# Recognizing an actinomycete N-acetyltransferase domain

An arginine projects from a threonine-rich β-strand of the target, an N-acetyltransferase domain-containing protein from Actinomycetes. A 74-residue minibinder lays its first strand alongside, pairing backbone with backbone.

Target sequence: MSPPLRGRMLRGMTSEDHSPCATVTTRVSVRDLLPQDLPACTWSGSATHLRHVERELTRAAAGEVDYLAVCTPVDLPVAIGGIDYQVSEEAGTIGQLAVLPALQSCGLGTLLVRAAEDRIRDRGLRSAELAVEEDNPRARALYERLGYVAYGREPDAWDEEGPDGSIRRHETMCIRMRRSL

Starting binder: MEEELRIEIYNDGKDFLVKIFFEDGELIGYYVKSREEVEEAFLLLVPFKSSNYVDEEKRGKFLKKALEYLKSQQ

This is the structural model for those sequences.
């Protein structure tokens, strides 16, 4: 380990050689996201984003998409993400993953991807695909740990709502990644 | 589908180290959080009765107890 990191972190980490000061066990569940959940999902994005999610839930009712929620024991959605079955005949396409900010880096992204893969298998599909922005290396690292392999690059663009409510065109490059299931 | 999470919190007097494990013991989360972030995470993740929104007093007492645990490292 790096001595500089050890020196700065180890004062805060010396208590790690002792018992934790709190240990909590909790259960989370994964279920379909429902339209009535959307007021509890404002943490996931702008109003423009939530209108898009609402449209995806209509597609889910038609069988074109699964949209998942990871919920606390009091049925509060804290992570959401979709699977689109219309992009590829042989794969489920995972997208729109969001985790409540206070719970980011807590393994909920991993749980959500694992649950999505189960849904894709249940549909009889053998491949899972996703796209990650090139300038989001943390998400890419997560997908690589989960067994996803880059297989292409493509430009992407969408409208985003600014802080003043204005709409701006966001343009980016995405890395396409996939995993055999 | 349900998953059980084990959350361990360590405190050195300034920051909190939070470790999160799946039920099989695999470490899946590792981060440093401010006190306010830990309080918010506790409120969201701590299992309490379904009546916790109706019973705000019990939720408040539990949160105080968890914070006292975090302070006991001092």
């Amino acid at each position: 380990m790096s001595p500089p990191l050890r020196g700065r972190m180890l004062r805060g980490m010396t208590s790690e050689d002792h018992s934790p000061c709190a240990t909590v066990t909790t259960r989370v569940s994964v279920r379909d996201l429902l339209p009535q959940d959307l007021p509890a999902c404002t943490w996931s994005g702008s109003a423009t984003h939530l209108r898009h999610v609402e449209r995806e839930l209509t597609r889910a009712a038609a069988g074109e998409v699964d949209y998942l929620a990871v919920c606390t024991p009091v049925d509060l959605p804290v992570a959401i993400g979709g699977i689109d079955y219309q992009v590829s005949e042989e794969a489920g396409t995972i997208g729109q993953l969001a985790v409540l900010p206070a719970l980011q880096s807590c393994g909920l992204g991993t749980l959500l991807v694992r649950a999505a893969e189960d849904r894709i298998r249940d549909r009889g599909l053998r491949s899972a695909e996703l796209a990650v922005e090139e300038d989001n290396p943390r998400a890419r690292a997560l997908y690589e740990r989960l067994g996803y392999v880059a297989y292409g690059r493509e430009p992407d663009a969408w409208d985003e709502e600014g802080p003043d409510g204005s709409i701006r065109r966001h343009e980016t490059m995405c890395i396409r990644m996939r995993r055999s299931l | 589908m349900e998953e059980e999470l084990r959350i361990e919190i360590y405190n050195d007097g300034k920051d909190f180290l939070v470790k999160i494990f799946f039920e099989d013991g695999e470490l899946i989360g590792y981060y440093v959080k401010s006190r306010e972030e830990v309080e918010e995470a506790f409120l969201l993740l701590v299992p309490f009765k379904s009546s916790n929104y109706v019973d705000e007093e019990k939720r408040g007492k539990f949160l105080k107890k968890a914070l006292e645990y975090l302070k006991s490292q001092q």

All structures here are modeled, so every effect on binding is a prediction rather than a measurement. Each step makes two mutations in the template, the best binder so far, which stays in place unless a variant outranks it.

## Step 1: p.Tyr10Glu and p.Lys19Ile

The model indicates impaired binding for p.Tyr10Glu with p.Lys19Ile. Binder Tyr10 originally rests against target Ser19 and Pro20, while binder Lys19 has no steady partner. Losing the ring beside proline may matter, but the variant cannot be placed reliably.

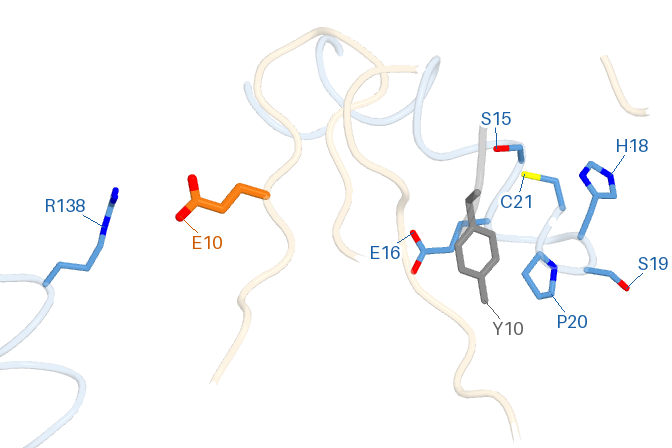
Close-up of p.Tyr10Glu on the template's pose, with the old side chain gray, the new one orange and target residues, including Ser19 and Pro20, blue. Each close-up shows one of several predicted models, with close polar atoms joined by dashes; the discussion ignores those that don't recur across predictions.

## Step 2: p.Tyr69Lys and p.Leu70Met

Affinity with p.Tyr69Lys and p.Leu70Met is estimated to be close to the template's. In the binder's second helix, position 69 gives up target Cys21 and Ala22, while Met70 reaches target Ala102. Loss and gain may cancel.

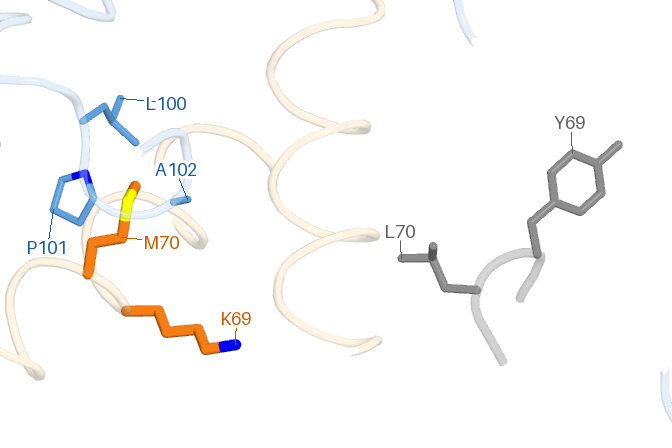
Mutations p.Tyr69Lys and p.Leu70Met in the new pose, with target Leu100, Pro101 and Ala102.

## Step 3: p.Ile28Tyr and p.Gln73Ile

Together, p.Ile28Tyr and p.Gln73Ile make predicted binding weaker. The original residues touch target Gly107 and Cys21, respectively. Tyrosine may be too bulky for the close approach to glycine, although no dependable pose supports this.

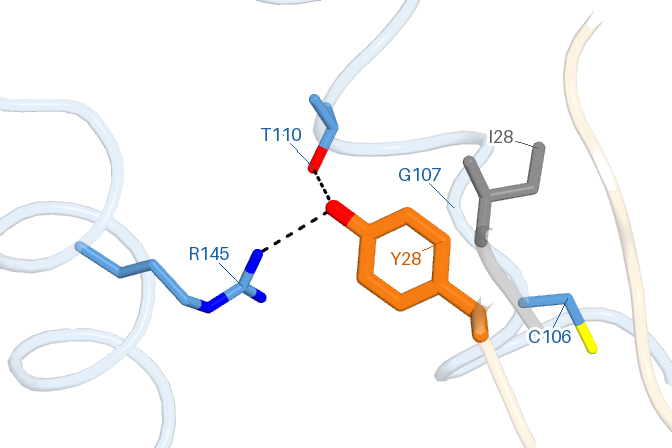
Mutation p.Ile28Tyr with target Cys106, Gly107 and Thr110.

## Step 4: p.Tyr31Gln and p.Val46Lys

After p.Tyr31Gln and p.Val46Lys, the binder is expected to bind much as before. Binder Tyr31 originally covers target Ser105 and Cys106, and binder Val46 grazes the target strand. The variant's placement is uncertain, leaving this tolerance unexplained.

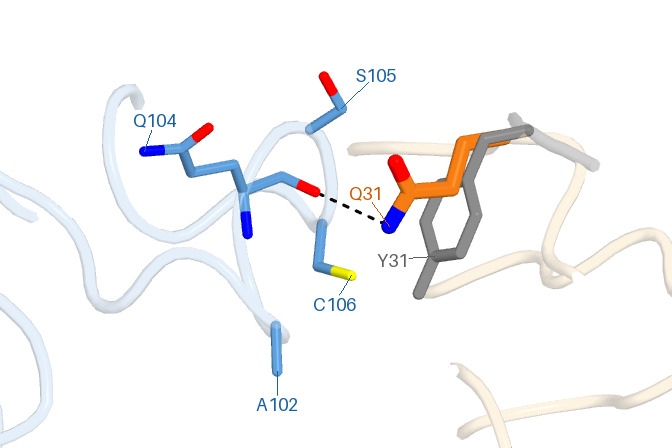
Mutation p.Tyr31Gln with target Ser105 and Cys106.

## Step 5: p.Leu45Asn and p.Val46Ile

Combining p.Leu45Asn and p.Val46Ile is a predicted loss for binding. Leu45, in the binder's first helix, meets target Leu103 and hydrogen-bonds through its backbone to target Thr26. Polar asparagine plausibly suits that leucine poorly, though no reliable pose emerges.

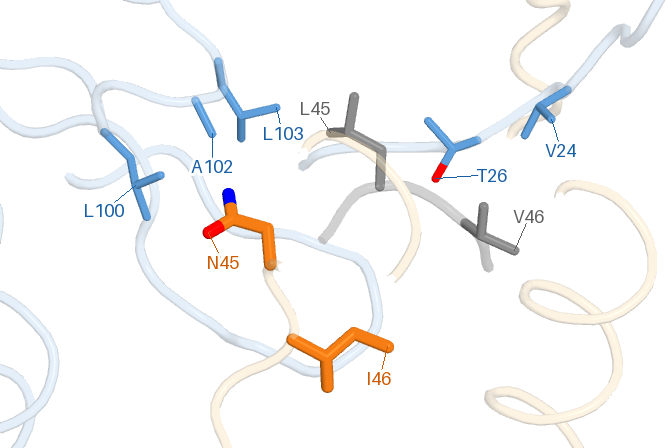
Mutations p.Leu45Asn and p.Val46Ile on the template's pose, with target Val24, Thr26 and Leu103.

## Step 6: p.Glu8Phe and p.Leu17Met

Relative to the template, p.Glu8Phe with p.Leu17Met lowers computed affinity. The original strand residues lie against target Pro20 and Met13, respectively. Their replacements may fit less well, but the new geometry is unresolved.

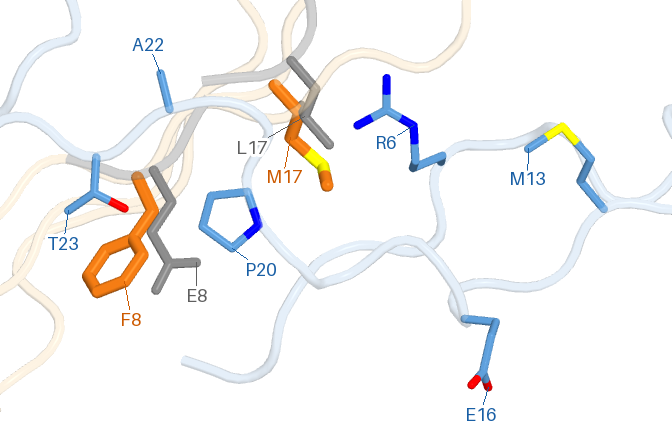
Mutations p.Glu8Phe and p.Leu17Met with target Met13 and Pro20.

## Step 7: p.Glu2His and p.Ile7Ala

Modeling p.Glu2His with p.Ile7Ala gives essentially unaltered binding. Binder His2 still touches target Arg27 and Ser29 but lacks glutamate's salt bridge to the arginine. Binder Ala7 keeps the backbone hydrogen bond with target Val24. Strand pairing may matter more than these side chains.

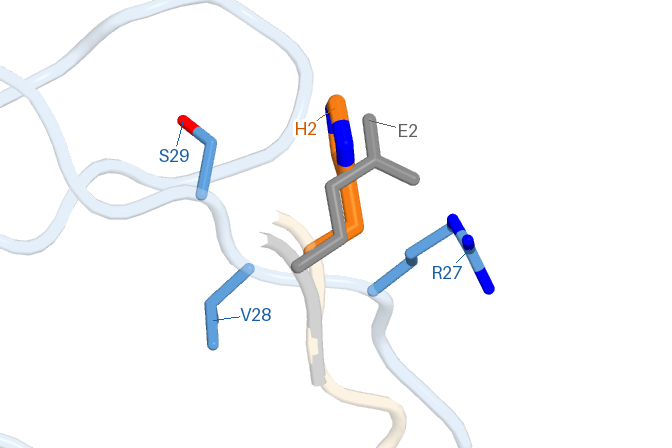
Mutation p.Glu2His with target Arg27 and Ser29.

## Step 8: p.Met1Gly and p.Tyr69Ile

With p.Met1Gly and p.Tyr69Ile, estimated affinity stays near the template's. Binder Gly1 retains backbone pairing with target Val30 but loses methionine's packing there and at target Ala115. Binder Ile69 keeps target Cys21 while releasing Ala22. These lost contacts appear dispensable here.

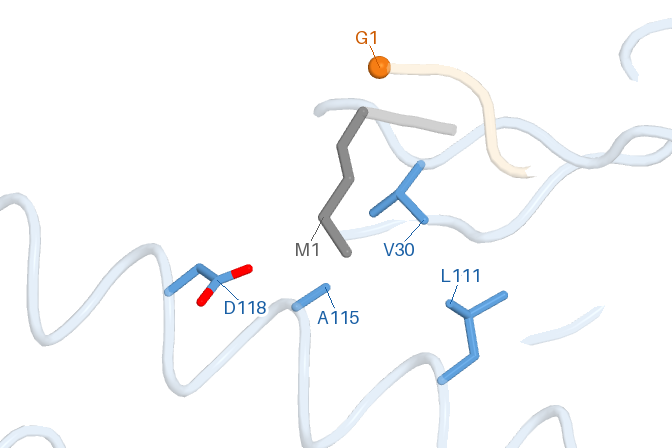
Mutation p.Met1Gly with target Val30 and Ala115.

## Step 9: p.Asn11Lys and p.Phe62Glu

Jointly, p.Asn11Lys and p.Phe62Glu make predicted binding far stronger, and this variant becomes the template. Phe62, in the binder's second helix, has no steady partner, whereas Glu62 lies against target Val24 and hydrogen-bonds to both backbone and side chain of target Thr25. Binder position 11 only brushes target Cys21, before and after.

The carboxylate, which accepts hydrogen bonds as phenylalanine cannot, is the likelier cause, although neither mutation is tested alone. Elsewhere, binder Arg6 and Val46 gain contacts with the target strand, while target Arg27 loses its salt bridge to binder Glu4 and acquires a like-charged neighbor, binder Arg59.

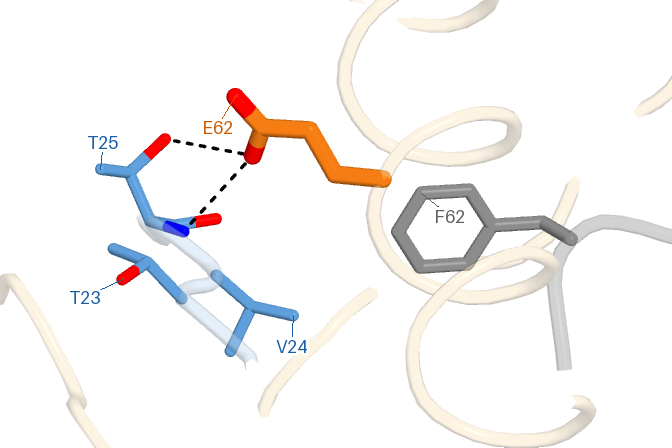
Mutation p.Phe62Glu in the new pose, with target Val24 and Thr25.

## Step 10: p.Leu45Met and p.Tyr69Ile

After p.Leu45Met and p.Tyr69Ile, the binder is expected to hold more loosely. Both positions keep their partners, but nearby contacts shift, and binder Val46 loses target Val24. Since p.Tyr69Ile is tolerated in step 8, suspicion falls on flexible methionine replacing branched leucine.

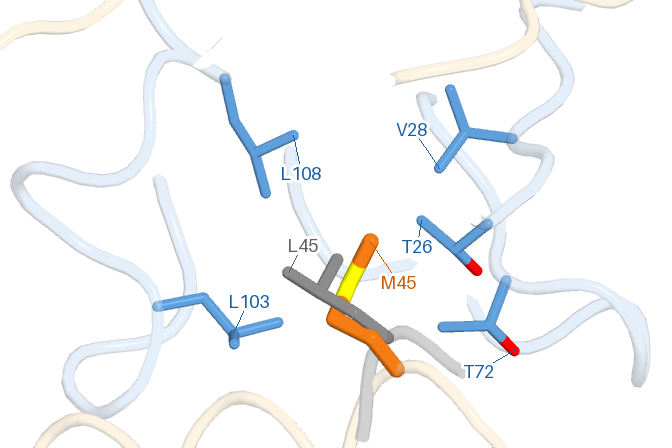
Mutation p.Leu45Met with target Thr26 and Leu103.

## Step 11: p.Lys19Tyr and p.Leu63Val

Pairing p.Lys19Tyr with p.Leu63Val is a computed loss for binding. Binder Tyr19 gains a contact with target Leu10, and binder position 63 still skims target Val24. These contacts do not explain the decline.

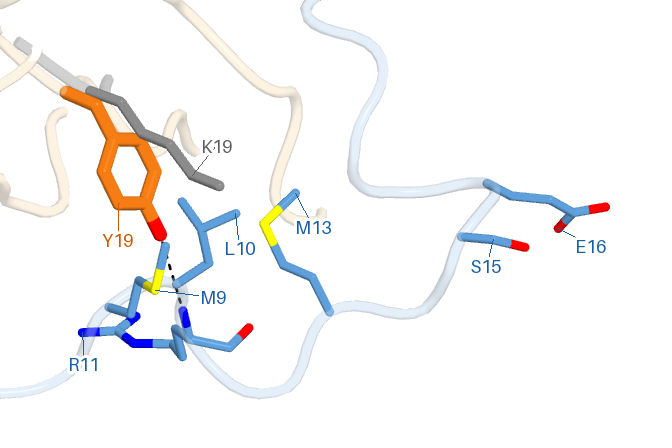
Mutation p.Lys19Tyr with target Leu10 and Met13.

## Step 12: p.Met1Val and p.Glu40Tyr

Against the template, p.Met1Val with p.Glu40Tyr lowers predicted affinity. Binder Val1 keeps only the backbone bond with target Val30, and binder Glu2 loses packing against target Arg27. Binder Tyr40 meets target Ala102 as glutamate does. Because glycine is tolerated at position 1, lost methionine packing seems an insufficient explanation.

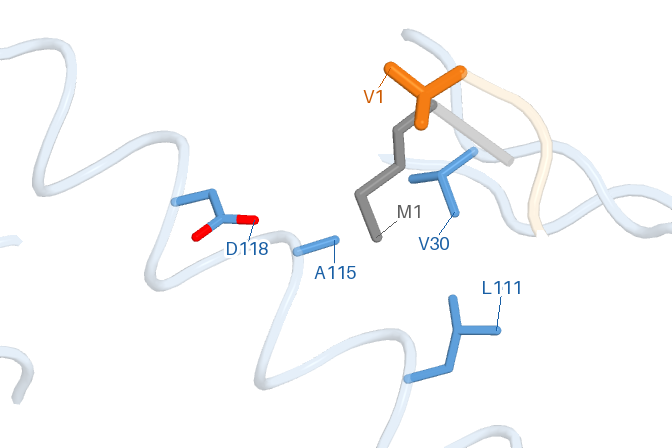
Mutation p.Met1Val with target Val30 and Leu111.

## Step 13: p.Leu45Met and p.Glu62His

The model reports impaired binding for p.Leu45Met with p.Glu62His. Binder Met45 preserves leucine's partners, but His62 forfeits the contact with target Val24 and the hydrogen bonds to target Thr25. That loss is a plausible cause, though methionine may contribute.

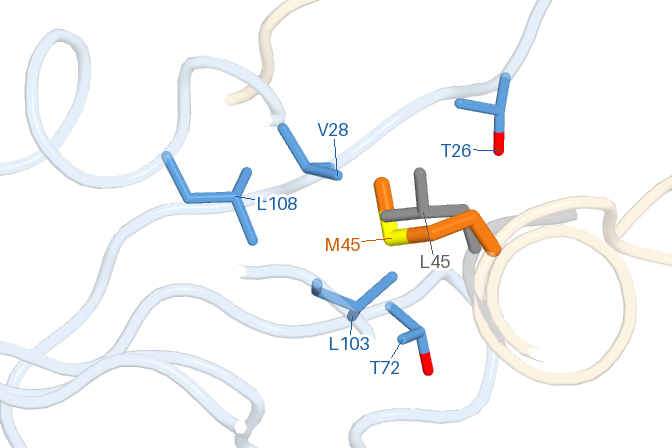
Mutation p.Leu45Met with target Thr26, Leu103 and Leu108.

## Step 14: p.Arg59Trp and p.Glu62Asn

Affinity with p.Arg59Trp and p.Glu62Asn is estimated to be below the template's. Binder Trp59 removes the positive charge near target Arg27 but scarcely reaches target Thr25, and the shorter, neutral Asn62 has no steady partner. Any relief from repulsion apparently fails to repay glutamate's lost bonds.

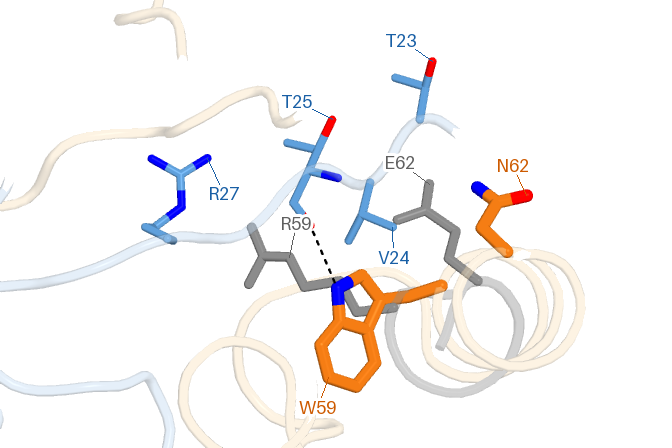
Mutations p.Arg59Trp and p.Glu62Asn with target Val24, Thr25 and Arg27.

## Step 15: p.Tyr30Leu and p.Leu45Arg

Together, p.Tyr30Leu and p.Leu45Arg make modeled binding far weaker. Binder Tyr30 has no stable target contact to lose, whereas Leu45 adjoins target Leu103. A charge in that nonpolar setting is probably costly, but the variant has no trustworthy pose to confirm it.

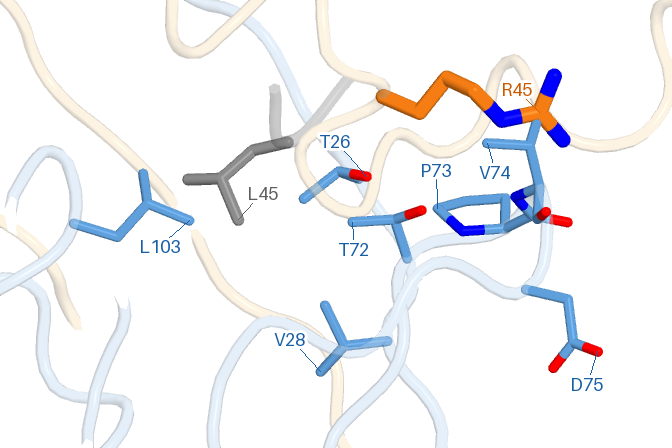
Mutation p.Leu45Arg on the template's pose, with target Thr26, Val28 and Leu103.

## Step 16: p.Tyr30Glu and p.Tyr31Val

After p.Tyr30Glu and p.Tyr31Val, the binder is predicted to bind far more tightly, and both mutations enter the template. On its third strand, Glu30 lightly touches target Arg6 and Ser105, while Val31 keeps target Ser105 but releases Cys106. Binder Lys33 gains a hydrogen bond to the backbone of target Ala102, and binder Arg59 meets target Thr26.

Smaller side chains may let the strand settle against this target loop, and glutamate may complement the target arginine. The two contributions cannot be separated.

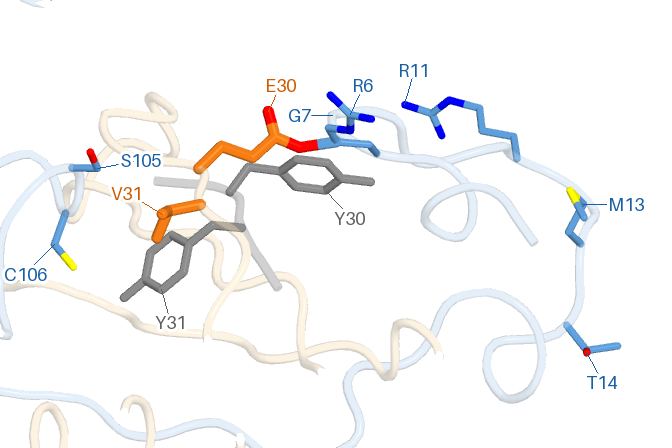
Mutations p.Tyr30Glu and p.Tyr31Val with target Arg6, Ser105 and Cys106.

## Step 17: p.Phe42Leu and p.Pro47Gly

Combining p.Phe42Leu and p.Pro47Gly is neutral for predicted binding, so the template stands. Binder Leu42 preserves the nonpolar contact with target Val24, although binder Ile7 loses its packing there. Binder Gly47 leaves target Pro73, which binder Arg59 now contacts, perhaps compensating.

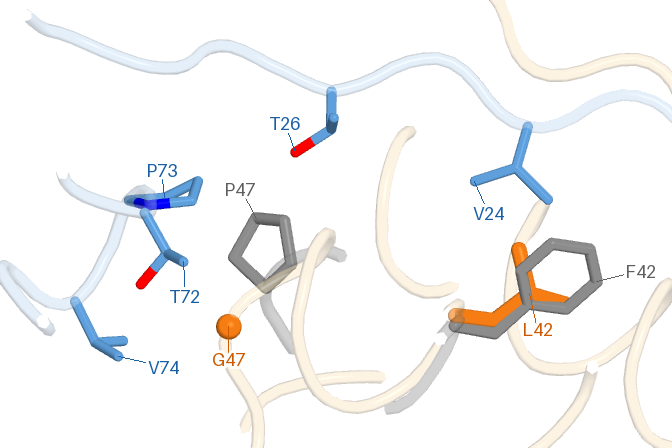
Mutations p.Phe42Leu and p.Pro47Gly with target Val24, Pro73 and Val74.

## What this target asks of a binder

The best design is the step 16 variant, carrying p.Asn11Lys, p.Tyr30Glu, p.Tyr31Val and p.Phe62Glu. Its predicted binding far exceeds that of the start, and its interface is modeled with confidence.

Final binder: MEEELRIEIYKDGKDFLVKIFFEDGELIGEVVKSREEVEEAFLLLVPFKSSNYVDEEKRGKELKKALEYLKSQQ

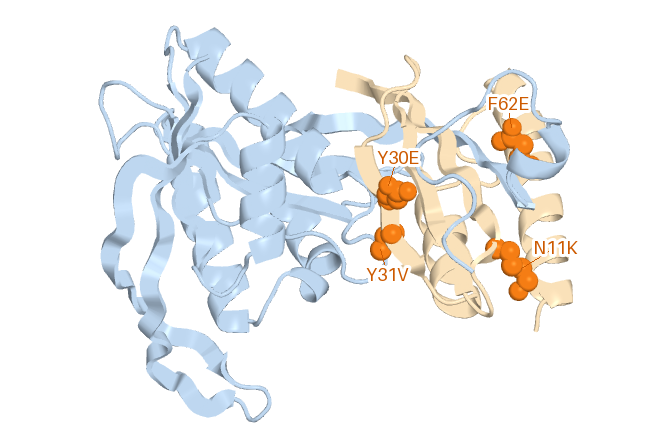
The final complex, with the target pale blue, the binder pale orange and side chains that differ from the start as orange spheres.

The predictions favor a binder whose positions 1, 3, 5, 7 and 9 pair through their backbones with the target strand from Cys21 to Val30. Alongside, they favor glutamate at binder position 62, hydrogen-bonded to target Thr25, and leucine at 45, against target Leu103. Binder Glu30 and Val31 together suit the target loop around Ser105, while either phenylalanine or leucine at 42 can cover target Val24. Binder positions 2, 7 and 69 appear more forgiving.

The predictions disfavor asparagine, methionine and especially arginine at binder position 45, and histidine or asparagine at 62. Variants that add aromatic rings at 8, 19, 28, 40 or 59 also fare worse. Because all mutations come in pairs, each single-residue preference remains an inference.